A phenylalanine, one of several clustered on neighboring helices, marks a largely hydrophobic patch on our target, the tellurite resistance protein TerB from Micromonosporaceae. The binder is an 87-residue minibinder that faces this patch with its first and third helices and a loop. Nothing here is measured; every structure and outcome is a prediction.

Target sequence: MTEYTDQERQTLRTAAFGAVFLVSHADPGFFASFKESIAGAKALAGASPELQAVFKTGGLPEIPKGSPAELESGVITALQQSTGILQAKSPEDLTEFRSVIAAACDQVANASGGVKDTETAAIAKVHAALGS

Starting binder: SARREFRRFLDVVRDFLRKYRGVLEAEAARGIEVEEGDVTPEEVERLLAMADRLERDAPVPETERVLEAYFPTLMHIAFRVSEAEAA

In silico complex, binder last:
Amino acid sequence: MTEYTDQERQTLRTAAFGAVFLVSHADPGFFASFKESIAGAKALAGASPELQAVFKTGGLPEIPKGSPAELESGVITALQQSTGILQAKSPEDLTEFRSVIAAACDQVANASGGVKDTETAAIAKVHAALGS
Amino acid sequence: SARREFRRFLDVVRDFLRKYRGVLEAEAARGIEVEEGDVTPEEVERLLAMADRLERDAPVPETERVLEAYFPTLMHIAFRVSEAEAA
Repeated sequence: MTEYTDQERQTLRTAAFGAVFLVSHADPGFFASFKESIAGAKALAGASPELQAVFKTGGLPEIPKGSPAELESGVITALQQSTGILQAKSPEDLTEFRSVIAAACDQVANASGGVKDTETAAIAKVHAALGS
Repeated sequence: SARREFRRFLDVVRDFLRKYRGVLEAEAARGIEVEEGDVTPEEVERLLAMADRLERDAPVPETERVLEAYFPTLMHIAFRVSEAEAA
């Protein structure tokens, strides 16, 4: 079993939940962003038991606060840091991490009907940060 | 309508909170304590009460602002309930 430090787990949680939050909030409506945030969070439960344990351990995910630009920058940074952690410790977990987050972002984009241009742009930034 | 969507939103929130209460009860029965910084049973009860008050008493724009602050908590709960249901 791959062991992550508390700080590493928090970075991974911030990246995963932050990516969902970032894409969902690219949709301007409150109820749409709610439905999308919930759909994305549920999709993260599709991860393997090992990655699920990472996502649930250590309390609430810390999603970057502030302006939309500060949210985006913080999420992109967490995604990049997560890629580094996973590449060093478990390239197999990195492959799954990329896949689960991509699937979650797709669920976010589809949860309120048609995909918005702002969501497509946010998803592209998430993919770029993951190197996928 | 916004009012109808608002009511459906609070129903979803309460459903996840009640399911999450069940997750915590099952973990407690196995000797698993709530981690520092995680959502406690007491917080679940406060959030359920908050949802009832918002539905009863709050204008929609105020309710949206308050609940937006809880999106990370609600996402975490939704994840935990879904993970438990898949197990």

Mutations are always in the binder. Each variant is made from, and compared with, the best design so far, called the reference, which changes only when a variant beats it.

Q: I'm deciding whether to order the M75I and F79G variant. Does it bind better or worse than the reference?

A: Far worse; predicted binding drops sharply. On the binder's third helix, Met75 lies against the target's Phe17, Val20, Phe21, Ser37 and Ala41, and the shorter, branched isoleucine misses Val20 and Phe21. Binder Phe79 fills a pocket lined by the target's Phe17, Leu44, Ala45, Gln52, Phe55 and Lys56, whereas glycine only grazes Ala41 and Ala45. Lost hydrophobic packing is the likely cause, though the mutations' shares cannot be separated.

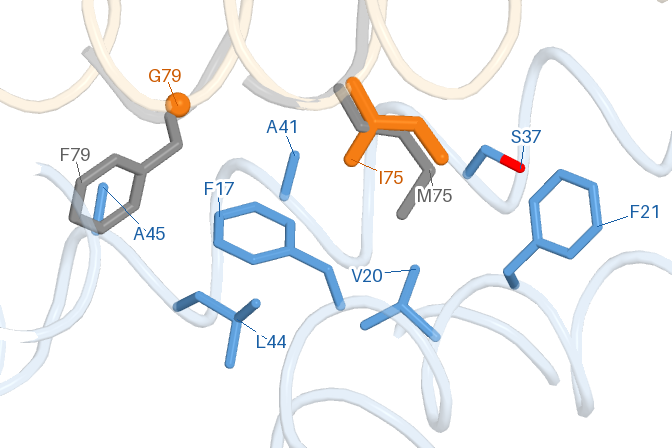
M75I and F79G, with old side chains gray, new ones orange, and target residues, including Phe17, Phe21 and Leu44, blue. Dashes in these pictures mark polar contacts in a single prediction; a bond that most other predictions lack is treated as absent in the text.

Q: Thinking about F6M with S82E. Worth it?

A: Probably, yes. A gain in binding is predicted. On the first helix, Phe6 meets only the target's Phe31, while flexible methionine also reaches Phe30. On the third, glutamate keeps serine's contact with target Lys42 and adds Ala45. Either wider contact could help, and both mutations enter the reference.

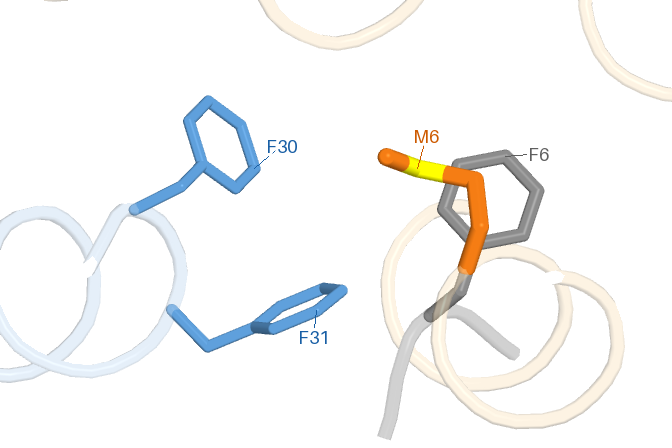
F6M beside the target's Phe30 and Phe31.

Q: Would you kindly tell me whether H76L with E83A is a gain or a loss for binding?

A: Seemingly neither; the prediction is a wash. On the third helix, leucine rests against the target's Leu60 and Pro61 as histidine does. Alanine gives up binder Glu83's salt bridge to target Lys56, leaving binder Arg80 near that like charge. The bridge appears dispensable, at least in this pairing.

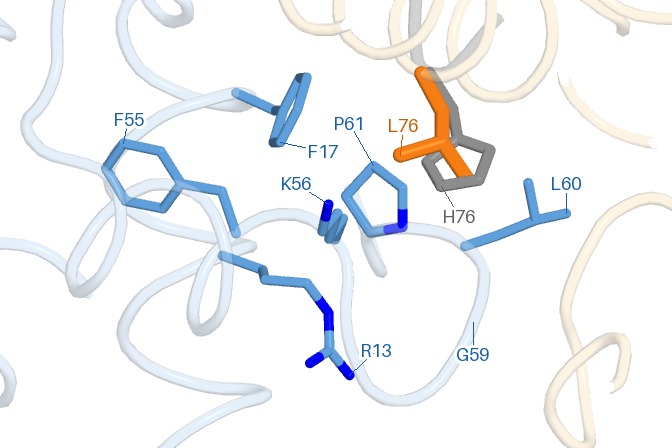
H76L with target residues including Lys56, Leu60 and Pro61.

Q: How does E5D stack up against the reference?

A: Roughly level in predicted binding. The shorter acid on the first helix still leans on the target's Phe31, so glutamate's extra length seems unimportant.

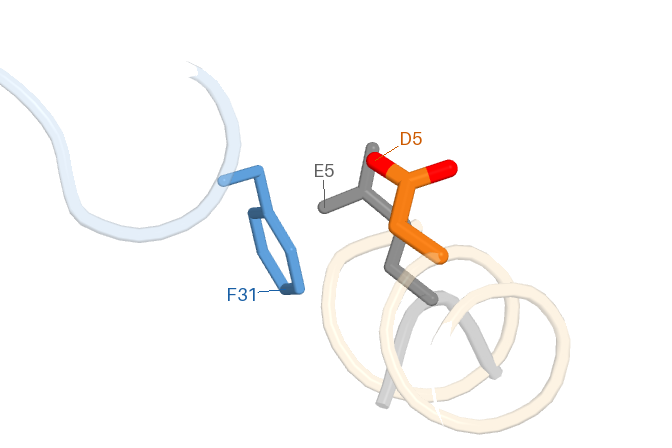
E5D next to the target's Phe31.

Q: If I order L74E with F79V, should I expect better or worse binding?

A: Far worse; a large drop is predicted. Valine at 79 touches the target's Phe17, Ala41 and Ala45 but falls short of Leu44, Gln52, Phe55 and Lys56. On the same helix, glutamate replaces leucine against target Phe34, putting a charge beside a nonpolar ring. An underfilled pocket and a poorly solvated charge could both contribute.

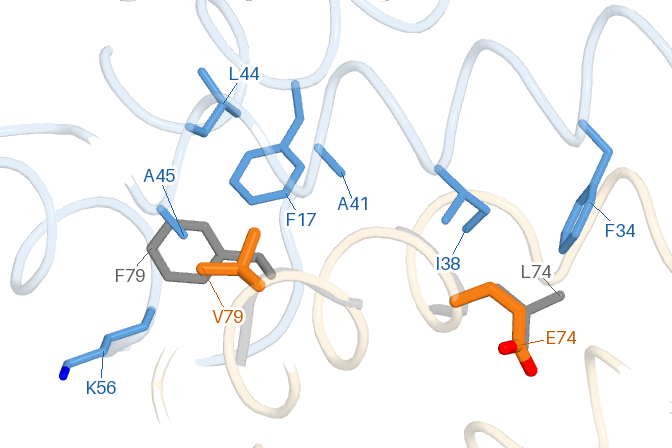
F79V and L74E among target residues including Phe17, Phe34 and Ala45.

Q: Is F9K with H76D worth trying?

A: Probably not; binding is predicted to fall. First-helix Phe9 nestles among the target's Phe30, Phe31 and Phe34; lysine loses Phe30 and brings a charge to that oily cluster. Asp76 keeps target Leu60 and Pro61 and forms a salt bridge with target Arg13, but the binder's loop lets go of the target's Thr57, Gly58 and Gly59. The new bridge apparently cannot offset the combined costs.

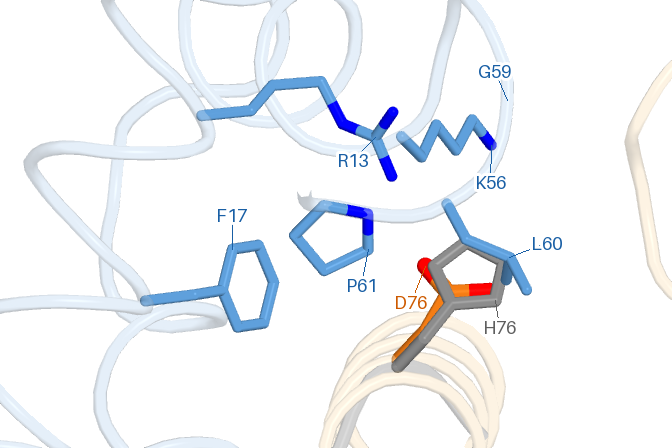
H76D with target residues including Arg13, Leu60 and Pro61.

Q: In your view, is E68Q with E82R a gain or a loss?

A: Seemingly neither, as modelled. On the third helix, glutamine preserves Glu68's hydrogen bond to the target's His25 and also touches Phe30. Arg82 still meets target Lys42 and Ala45, despite sharing the lysine's positive charge. This suggests that a negative charge at 82 is not essential.

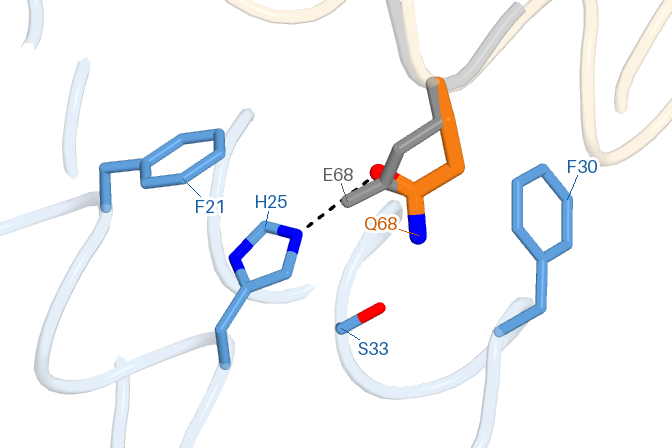
E68Q near the target's Phe21, His25, Phe30 and Ser33.

Q: Where does A78S stand against the reference?

A: About level in computed binding. Alanine and serine both sit against the target's Ile38 from the third helix, and the added hydroxyl seems small enough to be tolerated.

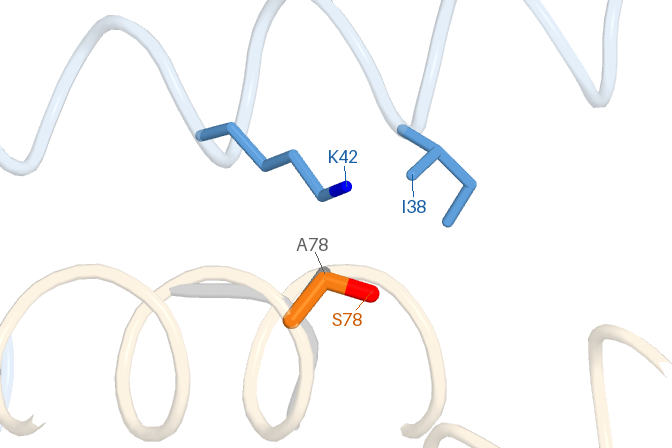
A78S beside the target's Ile38 and Lys42.

Q: I might order F16L with A86R. Does it bind better or worse?

A: Better; predicted binding improves. On the first helix, leucine keeps Phe16's contact with target Ile38 but releases Lys42, which binder Ala78 now touches. Near the end of the third helix, Ala86 has no lasting partner, while the long arginine reaches target Ala45. The gain may come from repacking, added reach or both, and both mutations are carried forward.

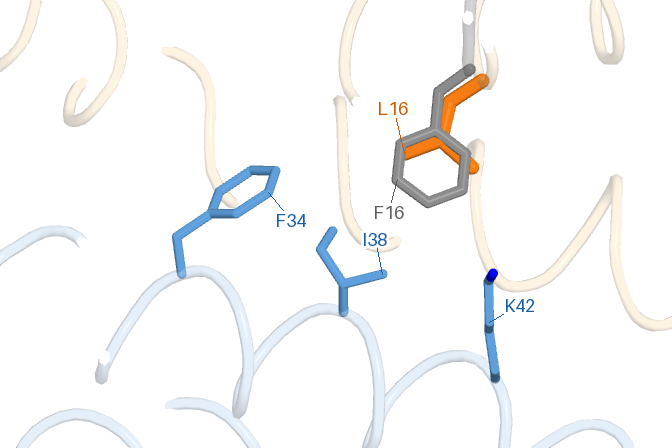
F16L with the target's Phe34, Ile38 and Lys42.

Q: Thinking about E68K with E82N. Any use?

A: Probably not; weaker binding is expected. In this reference Glu68 lies against the target's Phe30, which lysine hardly brushes. Asn82 retains target Lys42 and Ala45 and adds a hydrogen bond to the Lys42 backbone. Elsewhere, binder Leu74 replaces Val12 against target Phe34, and binder Asp38 leaves target Gly59. Neither mutation can be blamed alone, but an extra hydrogen bond evidently guarantees nothing.

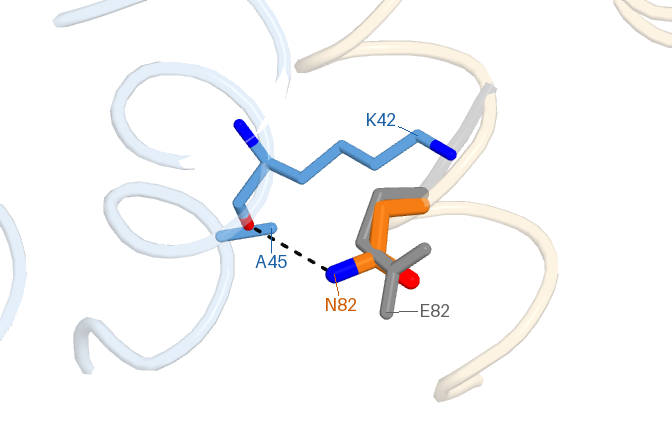
E82N beside the target's Lys42 and Ala45.

Q: Would you kindly judge H76W with E82A: gain or loss?

A: A wash, by prediction. Tryptophan keeps histidine's contacts with target Leu60 and Pro61 and spreads onto Phe17, Lys56 and Gly59, while the binder's loop gains hydrogen bonds to the target's backbone. However, Ala82 loses target Ala45, and binder Phe79 loses target Gln52. Gains and losses may cancel, or each may matter little.

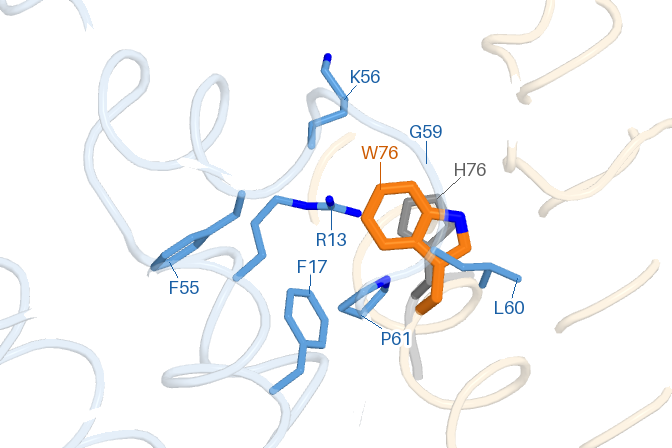
H76W among target residues including Phe17, Lys56, Leu60 and Pro61.

Q: How does E82W compare with the reference?

A: Behind it in predicted binding. Tryptophan meets the same target residues as glutamate, Lys42 and Ala45, but binder Ala78 loses Lys42, and binder Leu74 again replaces Val12 against target Phe34. The bulky ring may disturb the surrounding fit without finding a new partner.

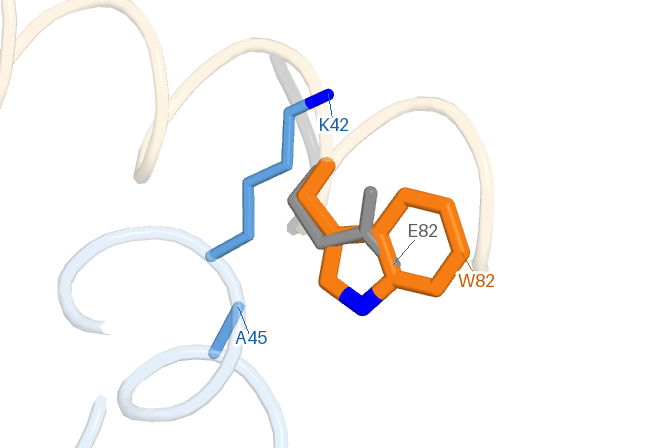
E82W next to the target's Lys42 and Ala45.

Q: I'm weighing an order for F9V. Better or worse than the reference?

A: Better; modelled binding improves, and F9V joins the reference. Valine touches the target's Phe30, Phe31 and Phe34 just as phenylalanine does, and binder Phe71 now also reaches target Ser37. Perhaps a compact hydrophobic side chain lets the helices settle more snugly against these large rings.

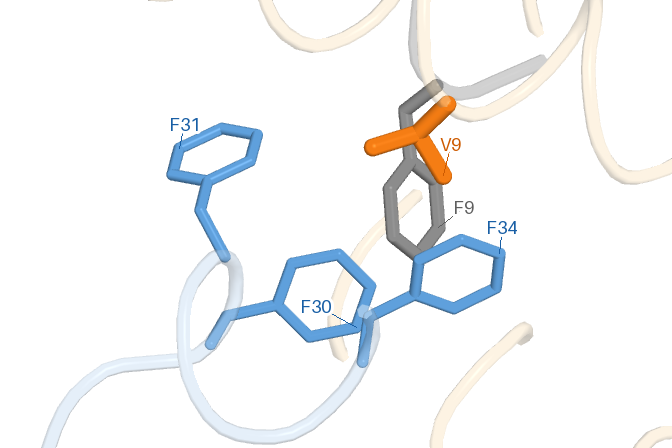
F9V among the target's Phe30, Phe31 and Phe34.

Q: What about L67M? Worth it?

A: Not for binding; no change is expected. Leucine and methionine offer similar nonpolar bulk at this third-helix position, and both rest on the target's Phe30.

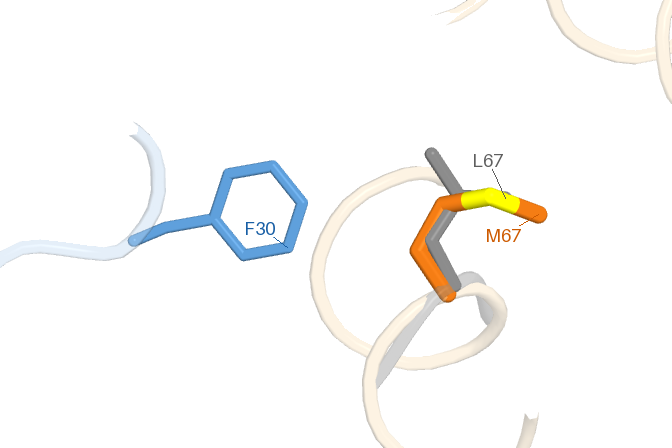
L67M beside the target's Phe30.

Q: Could you tell me whether E35A is a gain or a loss?

A: Seemingly neither; predicted binding holds steady. In the binder's loop, Glu35 touches target Thr57 and hydrogen-bonds to the backbone of Gly58. Alanine maintains neither contact, suggesting that they contribute little, perhaps because water competes for such bonds.

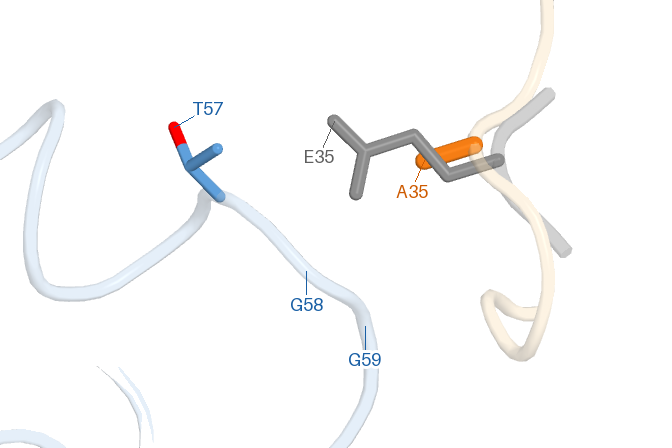
E35A near the target's Thr57, Gly58 and Gly59.

Q: And how does E35G stack up?

A: Roughly level, as computed. Glycine sheds the same contacts, and binder Asp38 also parts from target Gly59. Even a potentially floppier loop seems to carry no clear cost.

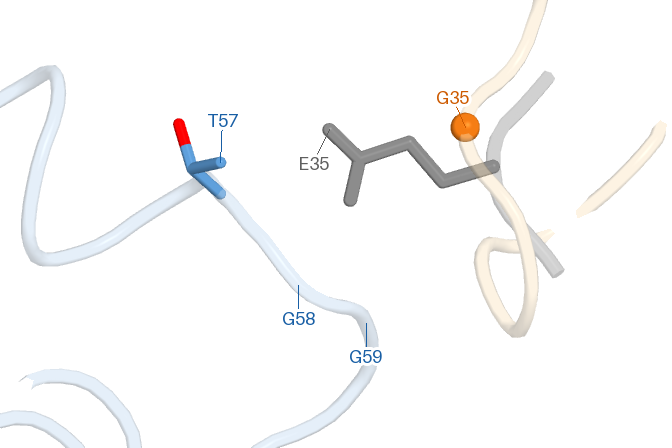
E35G with the target's Thr57, Gly58 and Gly59.

Q: Suppose I order L16Y with M75A. Does it bind better or worse?

A: Worse; predicted binding drops. Tyrosine keeps leucine's contact with target Ile38 and adds packing and a hydrogen bond with Lys42. Alanine at 75, however, retains only target Phe17, abandoning Val20, Phe21, Ser37, Ala41 and Ile63. Contacts also shift along the first helix, where binder Met6 and Val9 lose target Phe30. The emptied methionine pocket is the likeliest cause, though this pair does not isolate it.

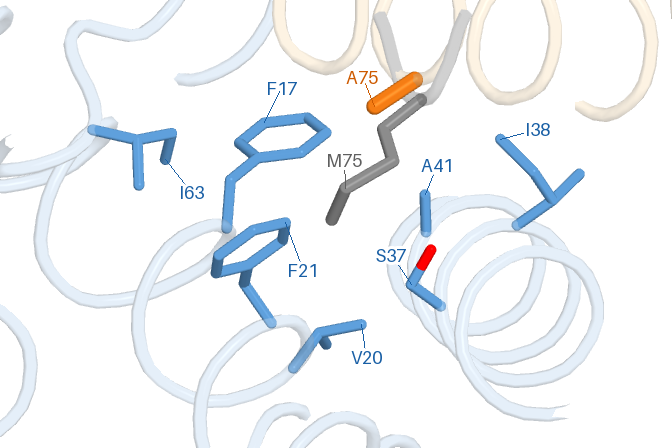
M75A among target residues including Phe17, Val20, Phe21 and Ile63.

Q: Thinking about E35S. Worth making?

A: Not for binding, which is predicted to stay about the same. Serine is polar but short, and does not sustain glutamate's contacts with target Thr57 and Gly58. As with alanine and glycine, they seem not to be missed.

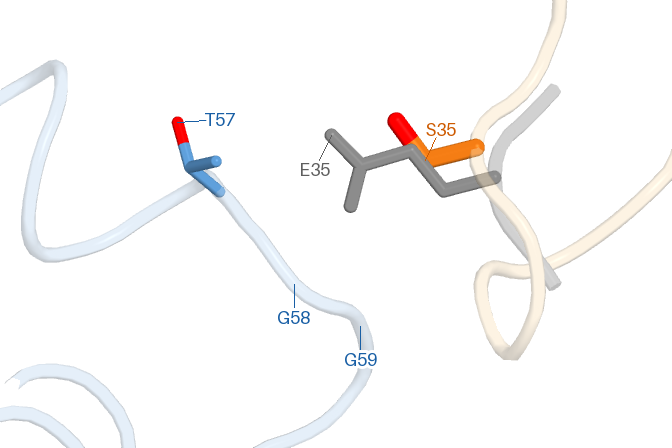
E35S beside the target's Thr57, Gly58 and Gly59.

Q: Would you call V9F with R80Y a gain or a loss?

A: Seemingly a loss in predicted binding. Phenylalanine meets the same target rings as valine, and on the third helix tyrosine replaces arginine against target Lys56. Binder Glu27 gains a salt bridge to that lysine, but binder Leu16, Asp38 and Phe71 lose target Ile38, Gly59 and Ser37, respectively. This fits the earlier preference for valine at 9, although R80Y may contribute.

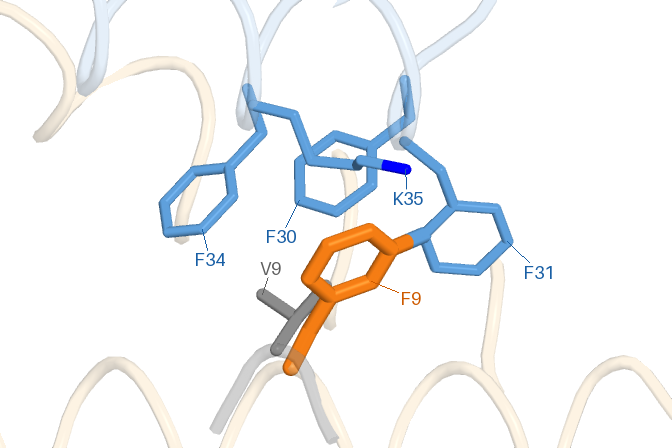
V9F with the target's Phe30, Phe31, Phe34 and Lys35.

The best design overall carries F6M, F9V, F16L, S82E and A86R. It is predicted to bind far better than the start, and its interface is modelled with confidence.

Its sequence: SARREMRRVLDVVRDLLRKYRGVLEAEAARGIEVEEGDVTPEEVERLLAMADRLERDAPVPETERVLEAYFPTLMHIAFRVEEAERA

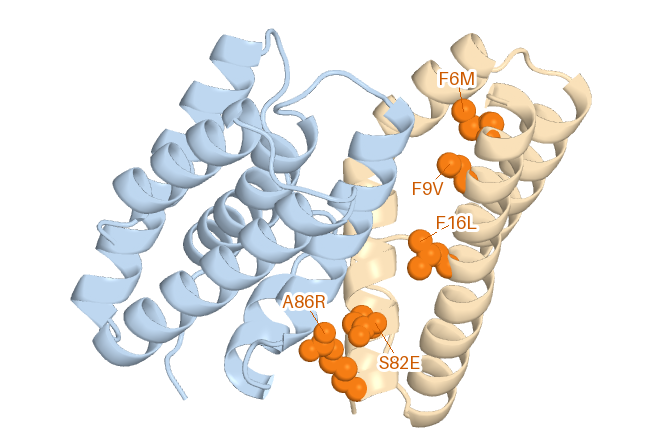
The whole final complex, with the target pale blue, the binder pale orange, and side chains that differ from the start as orange spheres.

The predictions favor a hydrophobic core on the binder's third helix: Phe71 against the target's Phe21, Phe30 and Phe34, a long Met75 reaching target Val20 and Phe21, and an aromatic Phe79 between target Phe17, Leu44 and Phe55. Position 71 is never varied, but every variant that shortens 75 or 79 fares worse, always with a second mutation present.

On the first helix, they favor moderate nonpolar side chains facing the target's phenylalanines and Ile38. Valine over phenylalanine at binder position 9 is the one gain traced to a single mutation; the binder's Met6 with Glu82, and Leu16 with Arg86, are supported only as pairs. Binder position 35 is permissive, and 5, 67 and 78 accept conservative changes.

The predictions argue against tryptophan at binder position 82 and, less certainly, against charges at 9 or 74 and lysine at 68, all beside the target's aromatic cluster. Above all, they favor keeping the hydrophobic pockets filled over trading that packing for a hydrogen bond or salt bridge.